Shaping a nanobody against a pyridoxamine 5'-phosphate oxidase domain protein

The starting design is a nanobody that sets all three CDR loops against its target, a pyridoxamine 5'-phosphate oxidase N-terminal domain-containing protein from the Terrabacteria group. All structures and binding changes described here are computed, not measured. Residues are numbered sequentially along each chain rather than by an antibody scheme.

Target: MNDVVKFLSENPVQYLATVGRDGKAKCRPFMFCFEKDGRLWFCTNNQKEVYADMQNNPYIEVCVSNAGFAWIRLNDKAVFENNMEVKQACLDNPIVKQQYQSADNPIFEVFYLVEGNATIADFSGNPPRQFEL

Starting nanobody: QVQLQESGGGLVQAGGSLRLSCAASGSNSWIYIMDWDRQAPGKQRELVATIYGRYSKDYADSVKGRFTISRDNAKNTVYLQMNSLKPEDTAVYYCNARALDFGLREGDYWGQGTQVTVSS

A model of the two together, with the target as the first chain:
């Protein structure tokens, strides 16, 4: 398993930034679901501002730090896909289950990241480690 | 609180196989990350395998290709399939749960361990 997936999996509550439809930065807490078939998967509700932002401009950044004050930044393009297997797997999380109940809920959306890069950095003085997604 | 119980250990000849189980019970916490560790007498505890959610798995170099971690979320149980066992795999095997509560990391939970003994 690669270091990006490990970092995201060990720190699943993250922050996802979008370009707002007004051209201004927007950011909110967000959760990584899992890696599957080489893709980093996330989910959201199509009635939220974050979904509308990504429909207008799909370029996003995800950021999270760990307890040791290292952090990851993912700067990527979101691609939405109606994937029932992925939606069903996201429902393993009881927070997600409580919100949507079933994979066929029409407001429930999943997306993965493409065309991106990731950096893992810390305060060691070493250069950030870079990864292509 | 989460309670973990390992089972499936025992005595096996070198080259043999065992399947360990770790059943989780208790608290409403979501058990996102499960580890298997082992500790041989006089040695430090060693991380053997980790499963993150349903899909992502990681292994110590010493067991890659021989051990497989898996889970059954309906049963809240994690397994360690151990094939091609060697005498150096002899240890007490522990499972560990890294639980989340309300999307935040709650803490680590450990089982009591199950003994695996591989005779030459």
């Amino acid at each position: 398993m690669n270091d990006v997936v490990k970092f995201l999996s060990e720190n699943p509550v993250q922050y996802l930034a979008t370009v707002g439809r007004d051209g201004k930065a927007k950011c909110r807490p967000f959760m990584f679901c899992f890696e599957k078939d080489g893709r980093l998967w996330f989910c959201t509700n199509n009635q939220k501002e974050v979904y509308a932002d990504m429909q207008n401009n799909p370029y996003i950044e995800v950021c999270v730090s760990n307890a040791g004050f290292a952090w990851i930044r993912l700067n990527d393009k979101a691609v939405f896909e109606n994937n029932m297997e992925v939606k069903q797997a996201c429902l393993d999380n009881p927070i997600v289950k409580q919100q949507y109940q079933s994979a066929d809920n029409p407001i429930f959306e999943v997306f993965y990241l493409v065309e991106g890069n990731a950096t893992i950095a810390d305060f060691s003085g070493n250069p950030p480690r870079q990864f292509e997604l | 609180q989460v309670q973990l119980q390992e089972s499936g250990g025992g005595l096996v000849q070198a080259g043999g196989s065992l399947r360990l189980s770790c059943a989780a019970s208790g608290s409403n916490s979501w058990i996102y990350i499960m580890d298997w560790d082992r500790q041989a007498p006089g040695k430090q505890r060693e991380l053997v395998a980790t499963i993150y959610g349903r899909y992502s798995k990681d292994y110590a170099d010493s067991v890659k290709g021989r051990f497989t971690i898996s889970r059954d979320n309906a049963k809240n149980t994690v397994y360690l399939q151990m094939n091609s066992l060697k005498p150096e795999d002899t240890a007490v095997y522990y499972c560990n749960a890294r639980a989340l509560d309300f999307g935040l990391r709650e803490g680590d939970y450990w089982g009591q361990g199950t003994q695996v003994t591989v005779s030459s």

In CDR1, W30 lies on target D92, N93 and P94, while Y32 and I33 meet the target's first helix. In CDR2, Y52 rests on that same helix and Y55 on target F34, K36 and A89. Binder R54 and framework N73 engage target D92. From CDR3, R98 pairs with target E10, and L100 touches target P12. Every mutation is made in the nanobody, on the current lead.

The first candidate is Y32E. The tyrosine contacts target S9 and hydrogen-bonds to the backbone of target C33. The mutation is predicted to weaken binding, and the starting design stays. No reliable pose emerges, but a plausible cost is exchanging a ring for a negative charge near target E10.

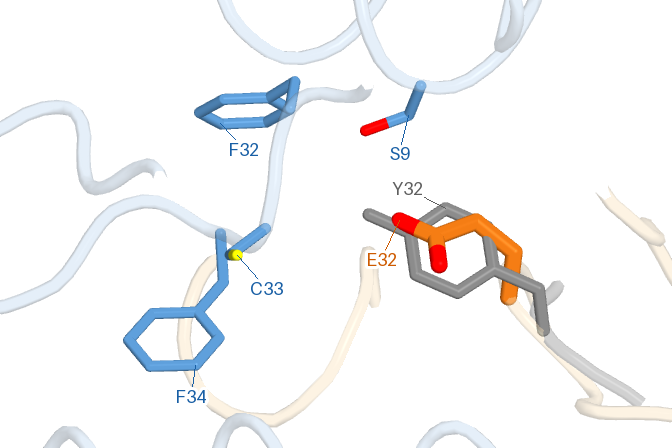
Y32E beside target S9, F32, C33 and F34, with the old side chain in gray, the new one in orange and target residues in blue. These views use one predicted model apiece and draw its polar contacts as dashes; a bond that most other predictions lack is treated as absent in the text.

The next candidate combines Y52W, Y55R and G103Y. Y52 lies against target M1, K6 and S9, Y55 against F34, K36 and A89, and G103 only grazes V13, M31 and I95. This is expected to be a much weaker binder and is dropped. It cannot be placed with confidence. Added bulk at 52 or 103 could crowd the interface, and arginine could repel target K36, but the effects cannot be separated.

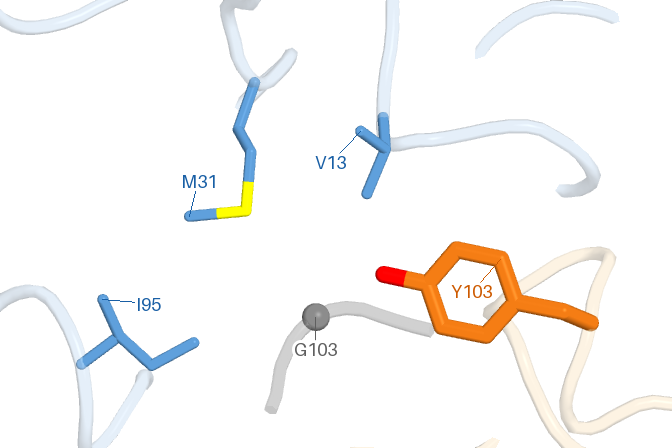
G103Y near target V13, M31 and I95, with the variant laid onto the earlier design's pose.

W30F and I33V shrink two CDR1 side chains, the tryptophan on target D92, N93 and P94 and the isoleucine on S9 and E10. The pair is predicted to be advantageous and becomes the current lead. F30 keeps N93 and P94 and trades D92 for M31, while V33 keeps E10. Binder Y32 leaves S9 and C33 for E10 and P12, and binder L100 reaches V13. The smaller residues may let the loops settle differently, though neither can be credited alone.

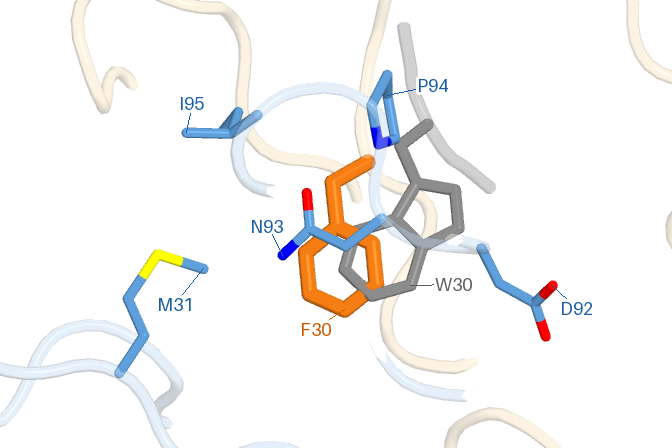
W30F among target M31, D92, N93, P94 and I95.

Y52H replaces a ring that now rests on target K6, S9 and E10. The candidate underperforms in silico and is set aside. Histidine touches the same residues and adds M1, while a hydrogen bond from binder S56 to target E35 disappears. These contacts do not clearly explain the decline; the smaller, more polar ring may cover the helix less well.

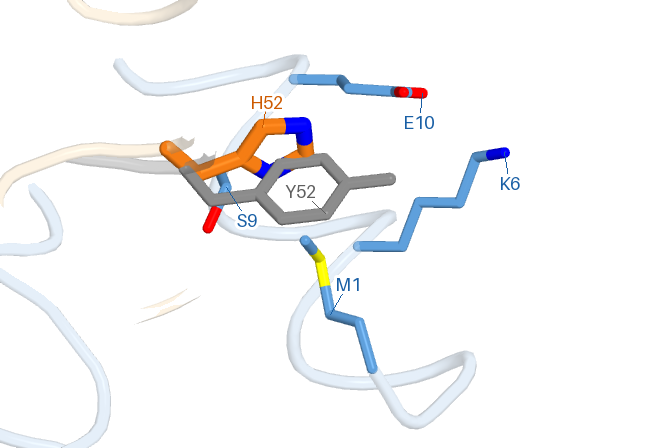
Y52H against target M1, K6, S9 and E10.

Y32D alters the tyrosine now lying on target E10 and P12. It is predicted to be severely damaging, so Y32 stays. As with glutamate, no dependable pose is found. Both results suggest that an acid is a poor substitute for a ring between a proline and another carboxylate.

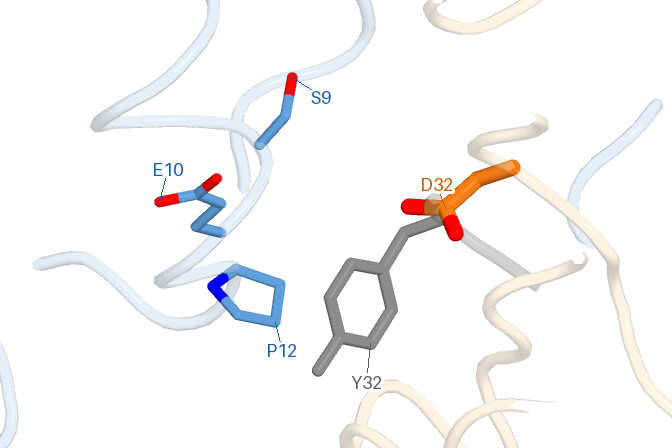
Y32D near target S9, E10 and P12.

G53S adds a small side chain in CDR2, where glycine has no consistent target contact. The mutation is predicted to strengthen binding greatly, and the candidate takes over as the current lead. Serine only brushes target F34, binder F30 gains I95, and the bond between binder S56 and target E35 is lost. Such modest changes do not account for so large a gain. Serine, being less flexible than glycine, may steady the loop between Y52 and R54.

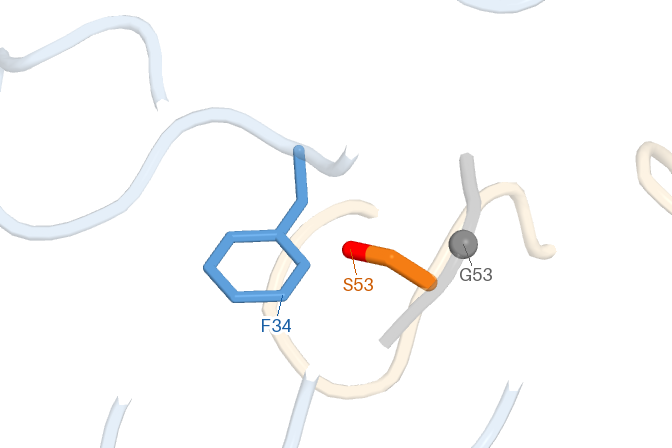
G53S next to target F34.

R98L changes the CDR3 arginine that forms a salt bridge with target E10. The result is a far poorer predicted binder and is discarded. Leucine still touches E10 but cannot pair with its charge. Binder Y32 and Y52 also lose E10, and F30 loses I95, which suggests that the arginine helps seat the other loops.

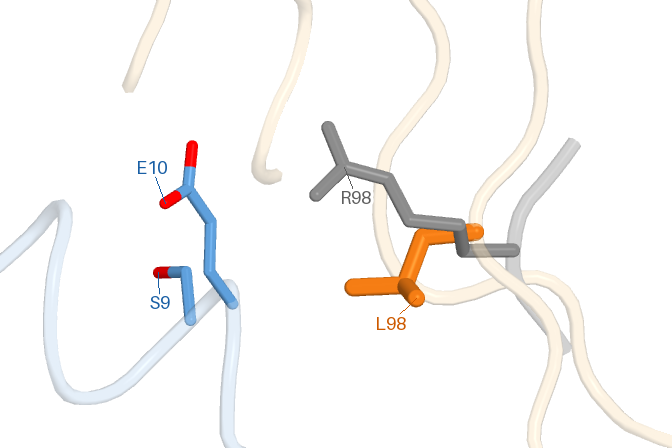
R98L beside target S9 and E10.

R98S puts a small polar residue in place of the same salt-bridging arginine. It is expected to be a weaker binder, and R98 is retained. Serine makes no lasting contact, and binder L100 slips off target P12. A new salt bridge between binder D58 and target K6 does not make up the difference. With both a hydrophobic and a polar replacement falling short, the long, positively charged side chain appears to matter.

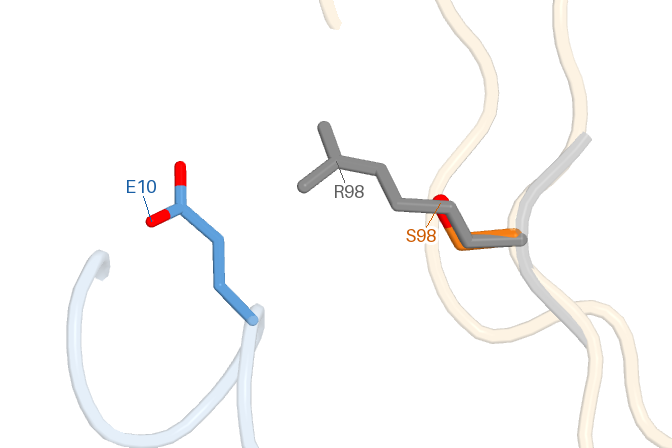
R98S and target E10.

F30W, Y52I and F102R come together. In the current lead, F30 covers target N93, P94 and I95, Y52 contacts M1 and S9 and hydrogen-bonds to E10, and F102 sits on P94, I95 and Q98. The combination is predicted to be highly damaging and is not kept. W30 adds P12 and M31, and binder R105 bonds to the backbone of E10. However, I52 and V33 both lose E10, and R102 has no stable partner. Losing the aromatic rings at 52 and 102 is a likely cause, with their shares unknown.

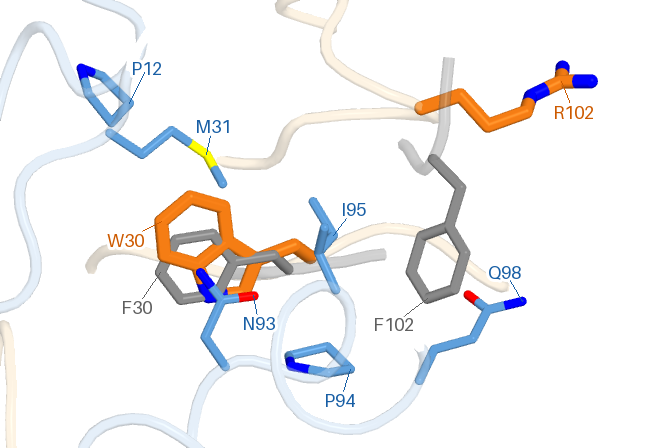
F30W and F102R with target P12, M31, N93, P94, I95 and Q98.

V33T and F102W change the valine on target E10 and the phenylalanine on P94, I95 and Q98. The candidate underperforms badly in silico, leaving the current lead in place. T33 merely skims S9, and W102 retains only Q98. Threonine may be too polar for this spot, or tryptophan too large to settle onto the proline and isoleucine.

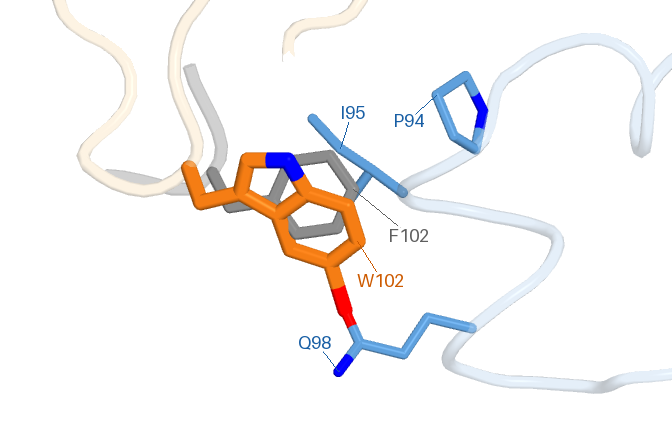
F102W near target P94, I95 and Q98.

S29M lengthens a CDR1 residue that lightly touches target P94. The mutation is predicted to be tolerated, with essentially no change, and is not carried forward. Methionine makes the same marginal contact, so this position probably lies at the rim of the interface.

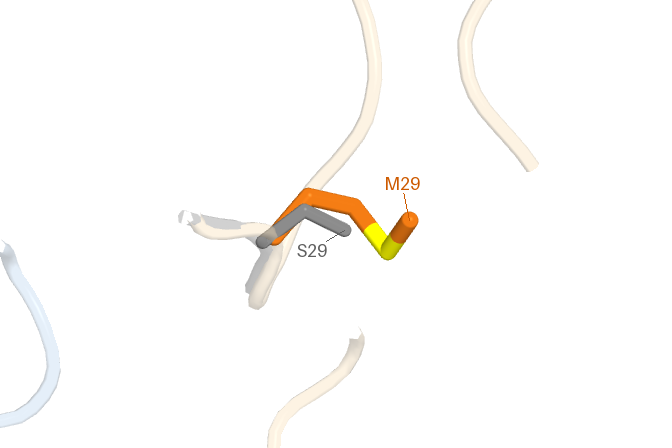
S29M, with no target residue close enough to be drawn.

Another candidate joins F30W, S56T and E106R. F30 sits on target N93, P94 and I95, S56 lies at the fringe of M1, V5 and E35, and E106 just reaches P12. This is a better predicted binder and becomes the current lead. W30 again extends to P12 and M31, as binder L100 gives up P12. T56 stays peripheral, and R106 lightly touches E10, N11 and P12. The broader ring and a positive charge near E10 could each help, though neither is isolated. The result also suggests that W30 was not the main problem alongside Y52I and F102R.

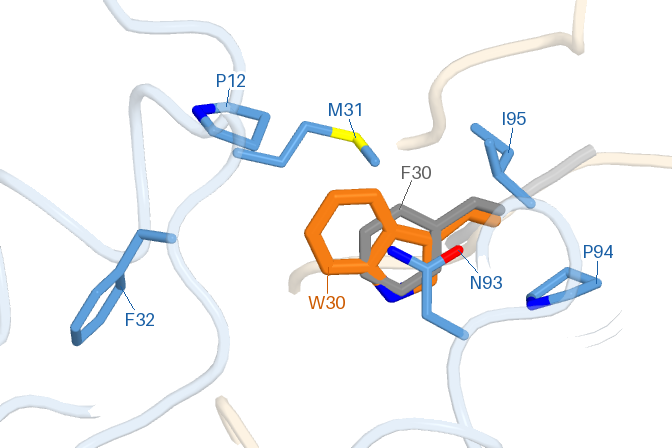
F30W against target P12, M31, F32, N93, P94 and I95.

D58T removes a CDR2 charge that makes only glancing contact with target M1. Predicted binding is about the same, and D58 stays. Threonine sits more closely against M1, but contact with a chain terminus, often a mobile region, may be worth little.

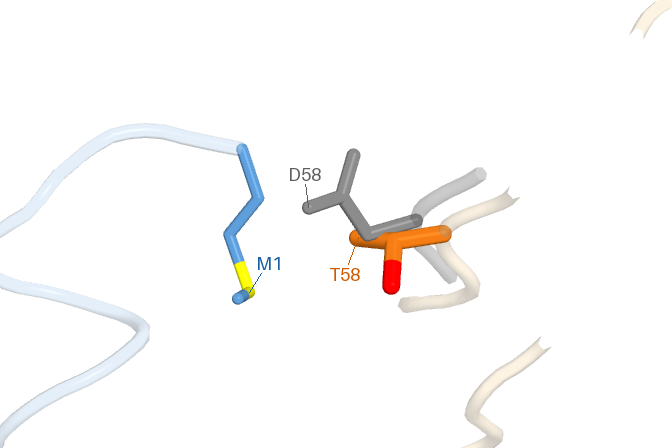
D58T beside target M1.

Y55D and D101W alter the tyrosine on target F34, K36 and A89 and an aspartate that grazes I95. Together they are predicted to weaken binding sharply and are rejected. The nanobody adopts a different pose, with a backbone hydrogen bond from D55 to target N2 and with W101 on D92, N93 and P94. Removing the tyrosine may release CDR2, or the new tryptophan may compete for the patch that W30 occupied.

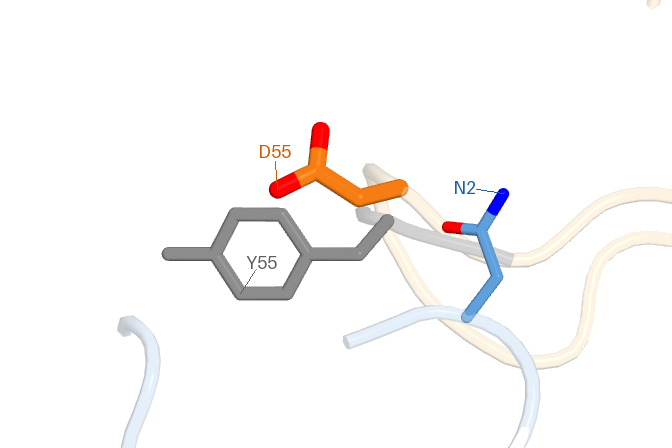
Y55D and target N2, with the old binder laid onto the new pose.

R98Y and L104D replace the arginine paired with target E10 and a leucine at the edge of V13 and I95. The candidate is expected to be a much weaker binder and is not adopted. Neither new residue holds a contact. Binder Y32 and V33 lose E10, and L100 loses V13. This agrees with the other replacements of R98, although an acid near hydrophobic residues may add its own penalty.

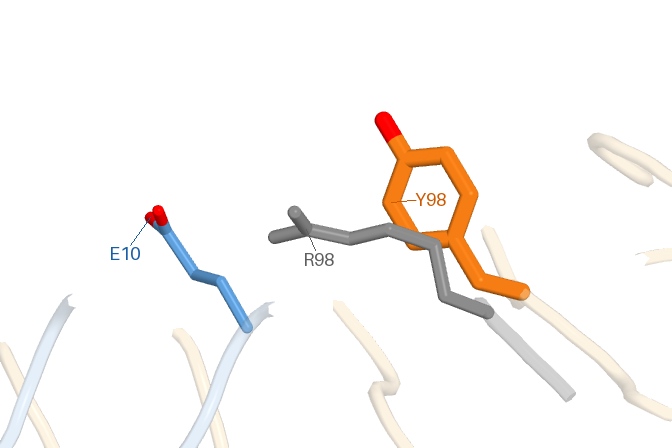
R98Y and target E10.

The best design overall is the lead produced by F30W, S56T and E106R. It is a far better predicted binder than the start, with a confidently modelled interface. Because position 30 has returned to tryptophan, its net mutations are I33V, G53S, S56T and E106R.

Final nanobody: QVQLQESGGGLVQAGGSLRLSCAASGSNSWIYVMDWDRQAPGKQRELVATIYSRYTKDYADSVKGRFTISRDNAKNTVYLQMNSLKPEDTAVYYCNARALDFGLRRGDYWGQGTQVTVSS

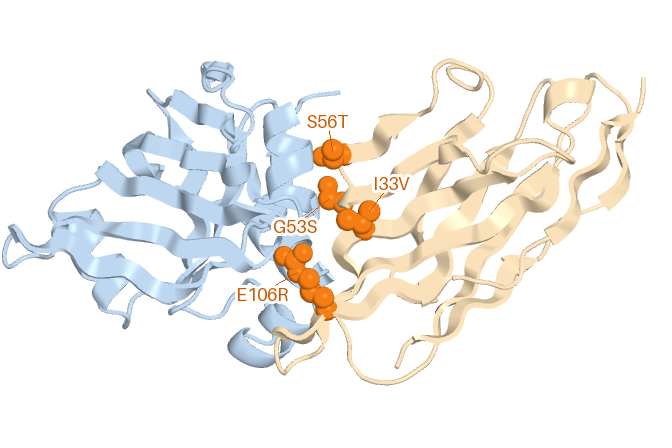
The whole final complex, with the target in pale blue, the binder in pale orange and side chains that differ from the start as orange spheres.

The predictions favor a binder that surrounds target E10, with R98 supplying a salt bridge, Y52 a hydrogen bond, and Y32 and V33 close packing. They also favor aromatic cover for target P94 and I95, provided by tryptophan or phenylalanine at binder position 30 and phenylalanine at 102. In CDR2, serine is preferred to glycine at 53, and Y55 rests on target F34, K36 and A89. Binder R54 and N73 hold target D92 in the final model, though neither was varied.

The clearest things to avoid are acids at binder position 32, loss of the arginine at 98 and histidine at 52. Replacing Y55 or F102, or adding large rings at 101 or 103, also looks unfavorable, but that evidence comes only from combined mutations. The changes tried at 29 and 58 make little predicted difference.